Mutations in a nanobody against a CheW-like domain-containing protein

The target was a CheW-like domain-containing protein from Priestia megaterium: MMKILTFYINNKKYGVSIDNIITIEKNDRKITDIPKTNSIIRGVVNVRSRICPVIDLRMYLENEENELNEDKKLILFDINEKNGALLVDNTDNIMDVDTENIEEFESDRVKTKVVNQDNDVFVLIEINDFDDFLEH

The starting nanobody, numbered sequentially along its chain, was: EVQLVESGGGLVQAGGSLRLSCAASGFTVSDYAMTWYRQAPGKEREWVAAIFKSGKTRYADSVKGRFTISRDNSKNTVYLQMNSLKPEDTAVYYCNVYLREGSASFVNYWGQGTQVTVSS

Predicted structure:
Amino acid sequence: MMKILTFYINNKKYGVSIDNIITIEKNDRKITDIPKTNSIIRGVVNVRSRICPVIDLRMYLENEENELNEDKKLILFDINEKNGALLVDNTDNIMDVDTENIEEFESDRVKTKVVNQDNDVFVLIEINDFDDFLEH
Amino acid sequence: EVQLVESGGGLVQAGGSLRLSCAASGFTVSDYAMTWYRQAPGKEREWVAAIFKSGKTRYADSVKGRFTISRDNSKNTVYLQMNSLKPEDTAVYYCNVYLREGSASFVNYWGQGTQVTVSS
């Protein structure tokens, strides 16, 4: 069993394991634009005196830049003592997912994990995939 | 195998125009955000323009109104039309795409670059 936070991007449902989630915050115009070295990094936010890269999940998933407005949410996370934030449209619920209800699909060169449980179907986002984009 | 090949650079007088091309192979350009960067000597690489999957475009403030990014899906090619060129536009111009590969890999692919030199 895994605890999964569900959220939305462009009216599509996604999930992420809560194991590394710190908190969920409004996007209240904290994001500072920086010179771009990777197209999925939207900018940075200052959290408790640490600079956290903001991952634009819409760019990652849809090759389309998300909008920066107050209605968006930042899902703050920590992996290996590095902080980051996921930019999403809104958050939904925390649910328990049985790992046997997670299937992997391959299309082109990309492998995608999908949760199919209790009439809920959504793509599972792996936070560890973003480790290389984070700084101490 | 993913490959990006830039062409169309050269020497041009201030006020002139150039059209850069980025021929892509190994992926379909209309499925991904495609980006132009530039790097002048002694400076950091600078984002210039992007065309997103939807066809929406964005430009750096320094090039708005002068540069136009576009794509031709039948040729799998992205273009940068550069008008009203200034000496400060002198740089090596790079084409870039970001692809997800495998279960989690994020790979940025860069072309070799094409030199643009604008004389006063």
């Amino acid at each position: 069993m895994m605890k999964i936070l569900t959220f939305y991007i462009n009216n599509k449902k996604y999930g992420v394991s809560i194991d590394n989630i710190i908190t969920i915050e409004k996007n209240d115009r904290k994001i500072t634009d920086i010179p771009k070295t990777n197209s999925i990094i939207r900018g940075v936010v200052n959290v408790r005196s640490r600079i956290c890269p903001v991952i634009d999940l819409r760019m990652y998933l849809e090759n389309e830049e998300n909008e920066l407005n107050e209605d968006k949410k930042l899902i703050l996370f920590d992996i290996n003592e590095k902080n980051g934030a996921l930019l999403v449209d809104n958050t939904d619920n925390i649910m328990d997912v049985d790992t046997e209800n997670i299937e992997e699909f391959e299309s082109d060169r990309v492998k995608t994990k999908v949760v199919n449980q209790d009439n809920d179907v959504f793509v599972l986002i792996e936070i560890n995939d973003f480790d290389d984009f984070l700084e101490h | 195998e993913v490959q990006l090949v830039e062409s169309g650079g050269g020497l041009v007088q201030a006020g002139g125009s150039l059209r850069l091309s980025c021929a892509a192979s190994g992926f379909t350009v209309s499925d991904y955000a495609m980006t132009w960067y530039r790097q002048a000597p002694g400076k950091e690489r600078e984002w210039v323009a992007a065309i997103f999957k939807s066809g929406k475009t964005r430009y750096a403030d320094s090039v708005k109104g002068r540069f136009t990014i576009s794509r031709d899906n039948s040729k799998n090619t992205v273009y940068l039309q550069m008008n009203s060129l200034k000496p400060e536009d002198t740089a090596v111009y790079y084409c870039n795409v970001y692809l997800r590969e495998g279960s989690a890999s994020f790979v940025n692919y860069w072309g070799q670059g094409t030199q643009v030199t604008v004389s006063s």

All structures and outcomes described here came from computation, and none was measured in an experiment.

1. The first candidate carried E101F in CDR3, and predicted binding was unchanged. The binder's Glu101 had rested against Arg109 of the target, and phenylalanine did the same. An arginine can accommodate either a carboxylate or an aromatic ring beside it, which may explain why removing the negative charge made so little difference. The starting design remained the running best.

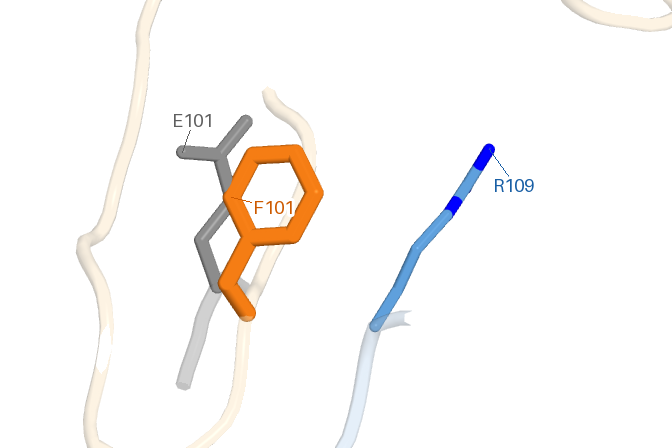
E101F beside target Arg109, with the old side chain in gray, the new one in orange and the target in blue. Only one of the repeated predictions is pictured each time, with dashes for its possible hydrogen bonds; the text follows the consensus of the predictions, so the two can differ.

2. Y32H+F52Y, in CDR1 and CDR2, gave a predicted loss. The binder's Tyr32 had packed against target Asn63, which the smaller histidine only grazed. Tyr52 kept the contacts of phenylalanine with target Met59, Glu64 and Glu65 and added a hydrogen bond to Glu65, while a backbone hydrogen bond between binder Gly102 and target Lys111 disappeared. Either mutation could have been responsible, and neither was kept.

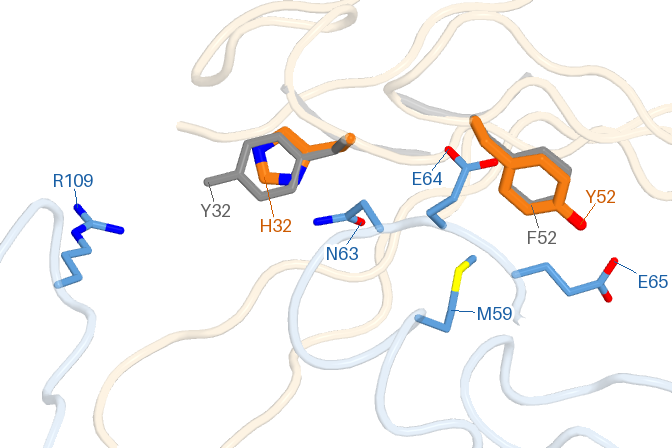
Y32H+F52Y with target Met59, Asn63, Glu64, Glu65 and Arg109.

3. Y32F left predicted binding about where it was. Phenylalanine lay against target Asn63 as tyrosine had, suggesting that the ring supplied the contact and the hydroxyl was dispensable. In CDR3, Ser105 gained packing and a hydrogen bond to the backbone of target Asp129, without a net benefit. Tyr32 was retained.

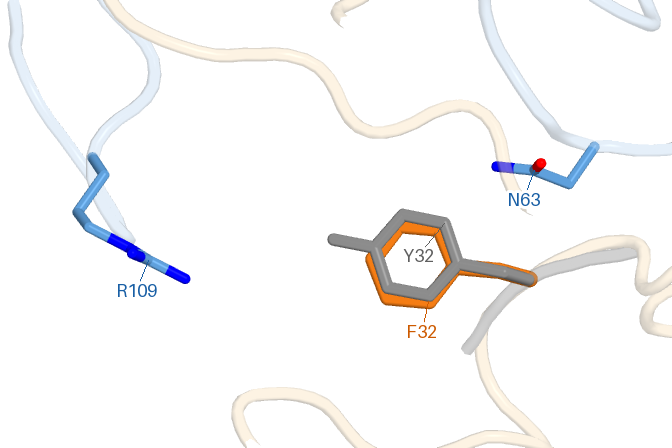
Y32F with target Asn63 and Arg109.

4. Y32R+F52Y was predicted to impair binding severely. The nanobody could not be placed reliably on the target, so there were no new contacts to interpret. Replacing the ring against target Asn63 with a flexible, charged chain may have disturbed that patch, but the accompanying change beside target Met59, Glu64 and Glu65 could also have contributed. The pair was discarded.

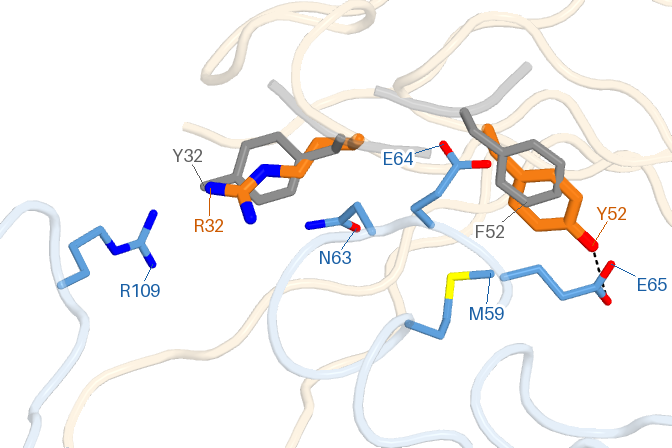
Y32R+F52Y shown with target Met59, Asn63, Glu64, Glu65 and Arg109.

5. A104G+F106P, both in CDR3, produced a large predicted gain and became the running best. The binder's Ala104 had scarcely reached target Asp129, whereas Gly104 made a backbone hydrogen bond to target Tyr60. Pro106 preserved the packing of phenylalanine on target Ile40, Tyr60 and Phe133 and extended it to Asp129. Other loop residues also engaged the target: Tyr98 hydrogen-bonded to the backbone of Tyr60, Arg100 reached Leu61, and Ser103 hydrogen-bonded to Asp129. Glycine permits unusual backbone angles and proline restricts the chain, so together they may have favored a better-fitting loop, although this candidate did not separate their effects.

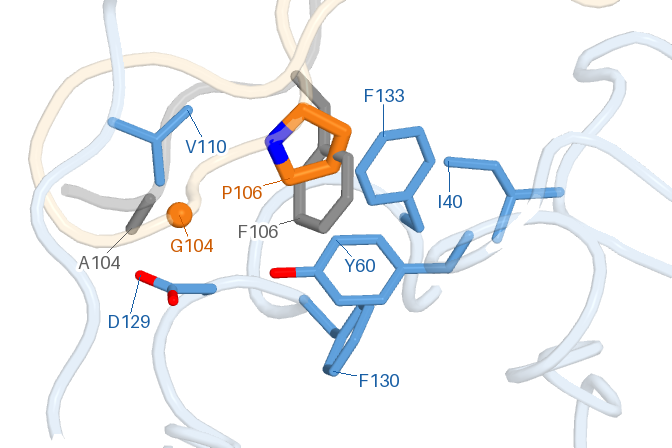
A104G+F106P among target Ile40, Tyr60, Val110, Asp129, Phe130 and Phe133.

6. With A33I in CDR1, predicted binding was reduced. Like alanine, isoleucine touched target Met59 and Asn63 and made a backbone hydrogen bond to Asn63. Packing was lost elsewhere, however, between binder Tyr37, Arg58 and Tyr98 and target Thr37, Glu65 and Met59, respectively. The branched side chain may have nudged the surfaces out of register, and a new salt bridge from binder Lys56 to target Glu65 did not compensate. Alanine stayed.

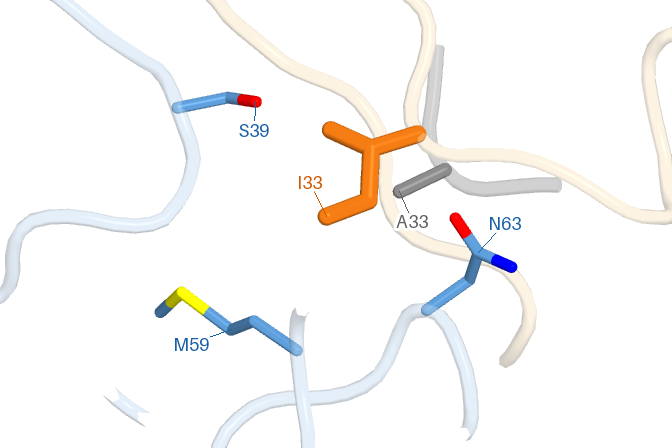
A33I with target Ser39, Met59 and Asn63.

7. N108A was predicted to improve binding and was carried forward. Asn108, late in CDR3, had only brushed target Asn38 and Phe133, and alanine made no consistent contact. The binder's Tyr98 now packed on those same two residues, giving up its packing on target Met59 and its hydrogen bonds to the backbones of Met59 and Tyr60. Binder Pro106 also reached target Phe130. The benefit therefore seemed indirect, as though trimming a marginal side chain had given its neighbors room to settle.

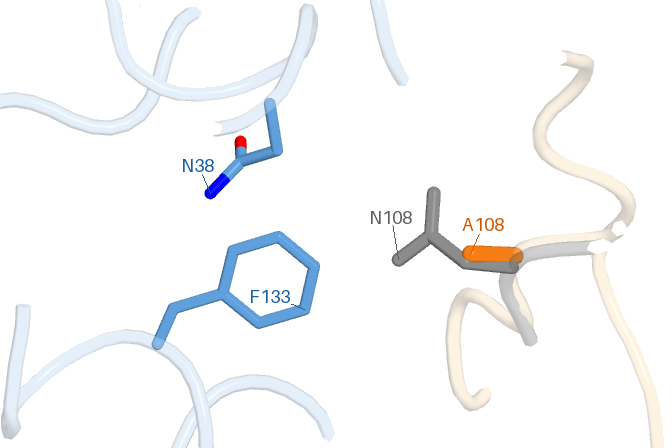
N108A with target Asn38 and Phe133.

8. A large predicted loss followed G104R. Arginine kept the backbone hydrogen bond to target Tyr60 and added packing and a salt bridge with target Asp129, while binder Arg58 gained a salt bridge to target Asp33. However, binder Ser103 and Ser105 lost their existing hydrogen bonds to Asp129, with Ser105 switching to its backbone, and binder Arg100 left target Leu61. The new charge pairs apparently could not make up for a loop shape that depended on glycine, and the mutation was dropped.

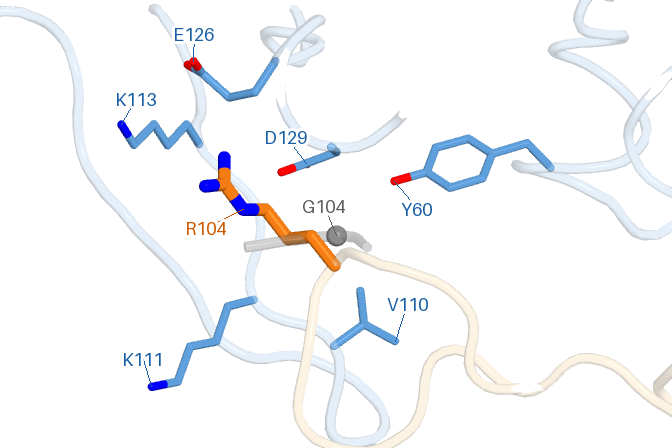
G104R with target Tyr60, Val110, Lys111, Lys113, Glu126 and Asp129.

9. G104A, a return to the starting residue, greatly reduced predicted binding. The backbone hydrogen bond to target Tyr60 survived, but binder Ser103 and Pro106 lost their contacts with target Asp129, and Arg100 again parted from target Leu61. Since one methyl group was enough, the position probably needed the small size or backbone freedom of glycine. The reversal showed that Gly104 mattered in its own right in this loop, and it was kept.

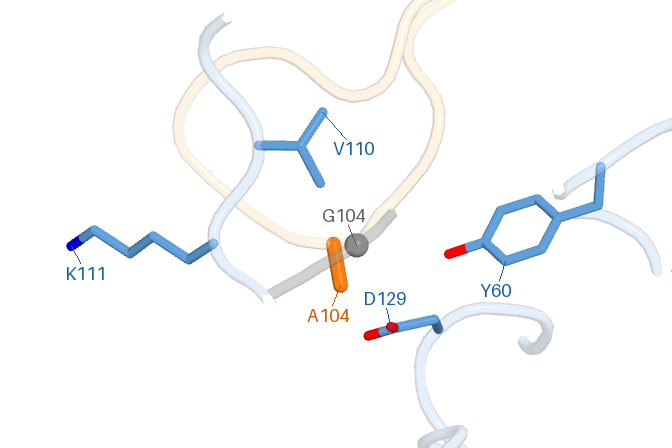
G104A with target Tyr60, Val110, Lys111 and Asp129.

10. Y32W was predicted to impair binding strongly. Tryptophan still packed on target Asn63, and the differences appeared in CDR3. There Tyr98 exchanged its packing on target Ile40 for a hydrogen bond to target Asn38, and Ser103 and Pro106 both lost hold of target Asp129. The larger ring may have displaced the neighboring loop, although its own contact gave no sign of strain. The running best was unaltered.

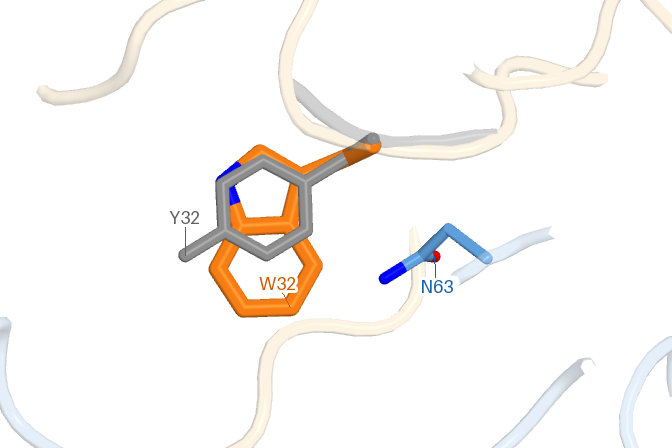
Y32W beside target Asn63.

11. Y32W+E101T also brought a large predicted loss and was set aside. Trp32 maintained the contact with target Asn63. Binder Glu101 had packed and formed a salt bridge with target Arg109, whereas the shorter, neutral threonine only skimmed Arg109 and Val110. The contacts of binder Arg100 with target Leu61, and of Ser103 and Pro106 with target Asp129, also lapsed. Because Y32W alone had been very costly, the effect of threonine remained uncertain.

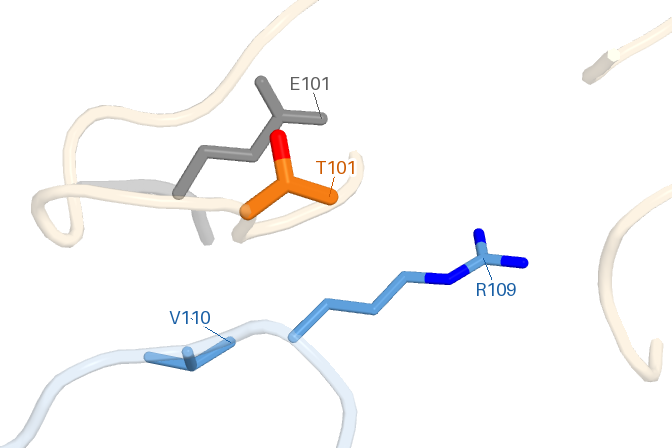
E101T with target Arg109 and Val110.

12. Predicted binding fell sharply with F52I. Isoleucine met the same target residues as phenylalanine, namely Met59, Glu64 and Glu65, but the surroundings rearranged. Binder Ala33, Tyr37 and Tyr98 lost packing on target Met59, Thr37 and Asn38, respectively. Polar links appeared instead, from binder Tyr37, Trp47 and Lys56 to the target's Thr37 backbone, Ser39 and Glu65. A flat ring seemed to seat this patch better than a branched aliphatic chain, and Phe52 was retained.

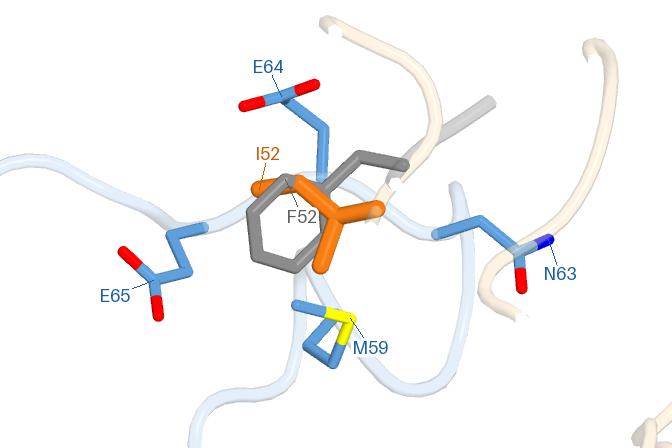
F52I with target Met59, Asn63, Glu64 and Glu65.

13. S54W+G104K led to a large predicted loss and was not adopted. No dependable model of the complex emerged. In the running best, Ser54 of CDR2 had hydrogen-bonded to target Glu64 through both backbone and side chain, and Gly104 had bonded to target Tyr60. Tryptophan removed the serine hydroxyl, but the earlier results at binder position 104 suggested that lysine alone could have accounted for the outcome.

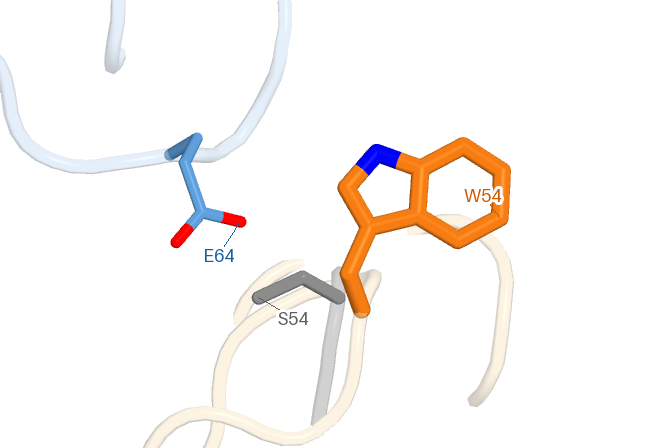
S54W beside target Glu64, with the variant laid onto the earlier design's pose.

14. R100A reduced predicted binding. The binder's Arg100 had lain against target Tyr60 and Leu61, while alanine touched only target Val110. Arginine had formed no salt bridge here, so its value probably lay in the reach of its long side chain across aromatic and aliphatic surface. It stayed in the running best.

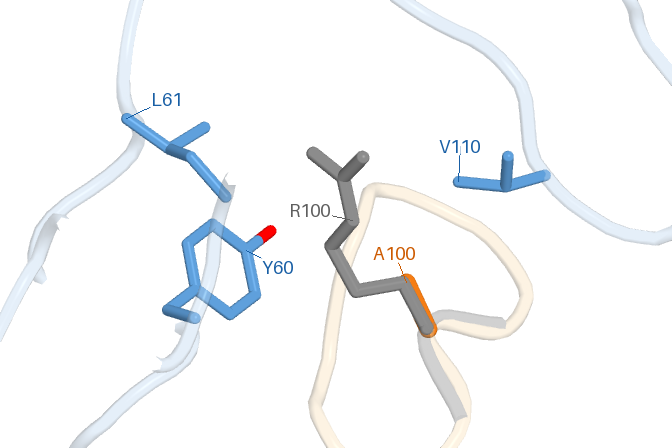
R100A with target Tyr60, Leu61 and Val110.

15. For A33L+R58Y the predicted loss was large, and the candidate had no trustworthy placement on the target. Leucine added bulk where binder Ala33 had fitted against target Met59 and Asn63, a site at which isoleucine had already been unfavorable. Tyrosine removed the charge with which binder Arg58 had formed a salt bridge to target Glu65. Both were plausible causes, and neither mutation was carried forward.

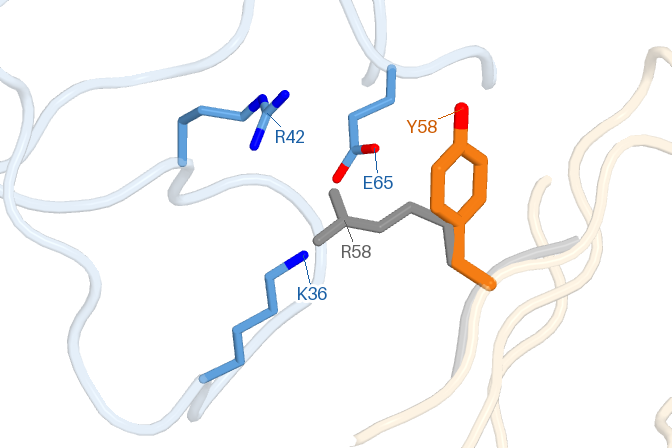
R58Y with target Lys36, Arg42 and Glu65, the variant being superimposed on the earlier design's pose.

16. G102S made no appreciable difference to predicted binding. The binder's Gly102 had formed backbone-to-backbone hydrogen bonds with target Arg109 and Lys111, and serine kept only the one to Lys111. Binder Arg100, Glu101 and Ser103 also lost contacts with target Leu61, Arg109 and Asp129, respectively. The contacts did not explain this tolerance, which cautioned against blaming the earlier large losses on the Arg100 and Ser103 contacts alone. Glycine was left in place.

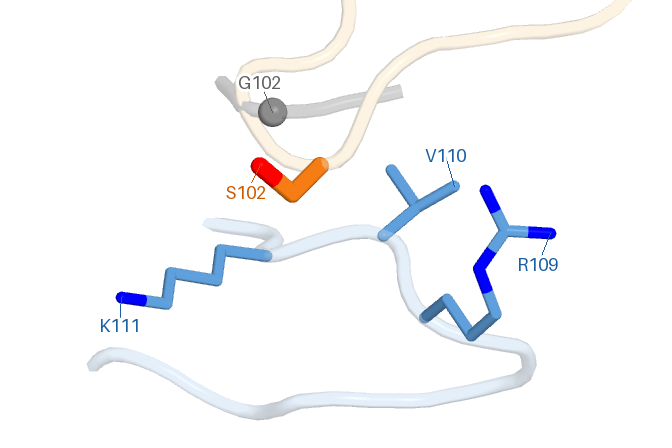
G102S with target Arg109, Val110 and Lys111.

17. S105R yielded a predicted gain and became the running best. The binder's Ser105 had hydrogen-bonded to target Asp129, whereas arginine packed along that residue and formed a salt bridge with target Asp132. Binder Gly104 gained a backbone hydrogen bond to Asp129, although Pro106 lost its packing on target Ile40. A long, positive side chain appeared to suit this acidic helical patch when it could be supplied without sacrificing Gly104.

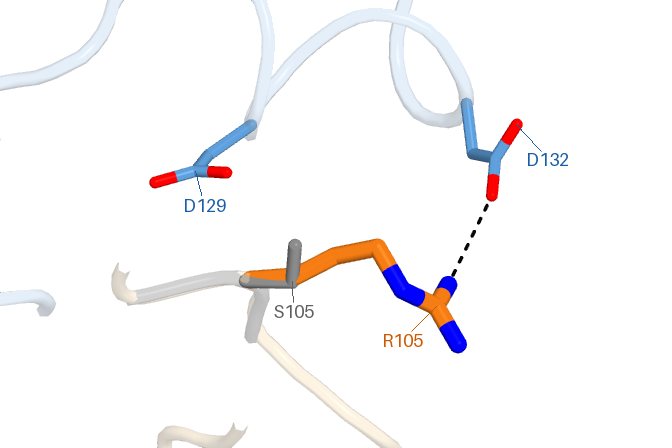
S105R with target Asp129 and Asp132.

18. After Y98T, predicted binding was essentially unchanged. The binder's Tyr98 had packed on target Asn38, Ile40 and Phe133, while threonine made only glancing contact with Asn38, Ser39 and Asn63. Binder Pro106 regained target Ile40 and Arg100 hydrogen-bonded to the backbone of target Tyr60, but Arg105 lost its salt bridge to target Asp132. These changes may have roughly cancelled, and the mutation was not taken up.

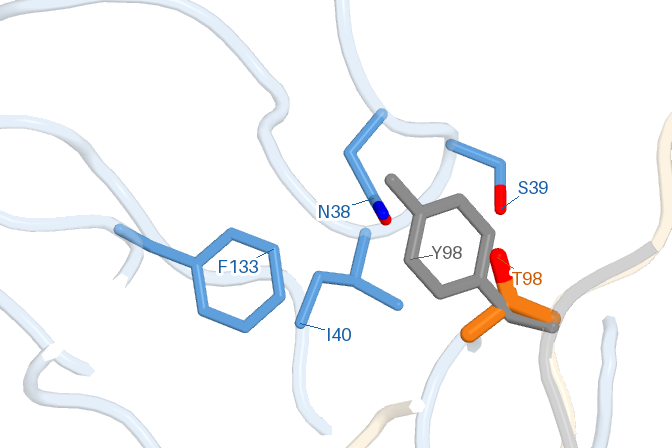
Y98T with target Asn38, Ser39, Ile40 and Phe133.

The best design overall was candidate 17, which carried A104G+S105R+F106P+N108A. It showed a large predicted gain over the starting nanobody, and its interface was modelled with confidence.

Its sequence was: EVQLVESGGGLVQAGGSLRLSCAASGFTVSDYAMTWYRQAPGKEREWVAAIFKSGKTRYADSVKGRFTISRDNSKNTVYLQMNSLKPEDTAVYYCNVYLREGSGRPVAYWGQGTQVTVSS

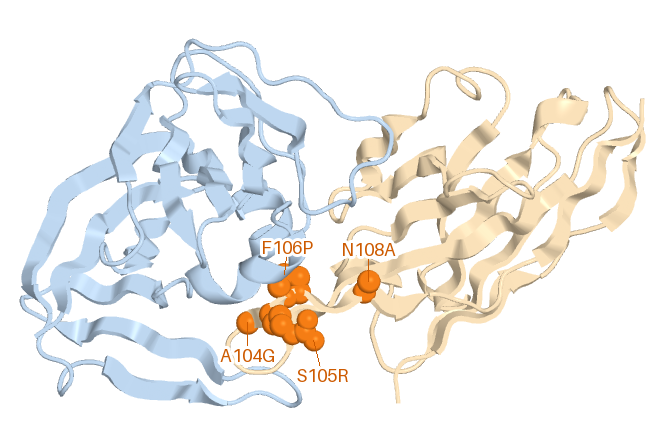
The whole final complex, with the target in pale blue, the binder in pale orange and the side chains that differ from the start as orange spheres.

Against this target, the predictions favored keeping CDR1 and CDR2 closely fitted to the target's Met59, Asn63, Glu64 and Glu65. In the binder, that meant tyrosine or phenylalanine at 32, a small alanine at 33 and a flat phenylalanine ring at 52. Hydrogen bonds from the Lys53 backbone and Ser54, and the salt bridge from Arg58, completed this patch, although their separate contributions were not tested.

All the predicted gains came from CDR3, where it faced the target's Tyr60 and the helical stretch from Asp129 to Phe133. The favored loop had a long arginine at 100, glycine at 104, a positive arginine at 105 directed at the target's aspartates, and a small alanine at 108. It also had proline at 106, which was introduced only together with Gly104. Binder positions 98, 101 and 102 were more forgiving and accepted threonine, phenylalanine and serine, respectively.

The predictions argued against tryptophan at binder position 32, added bulk at 33, a branched chain in place of the ring at 52, truncation at 100 and any of the side chains tried at 104. A new salt bridge or hydrogen bond was not enough by itself, since several candidates gained one and still lost predicted binding.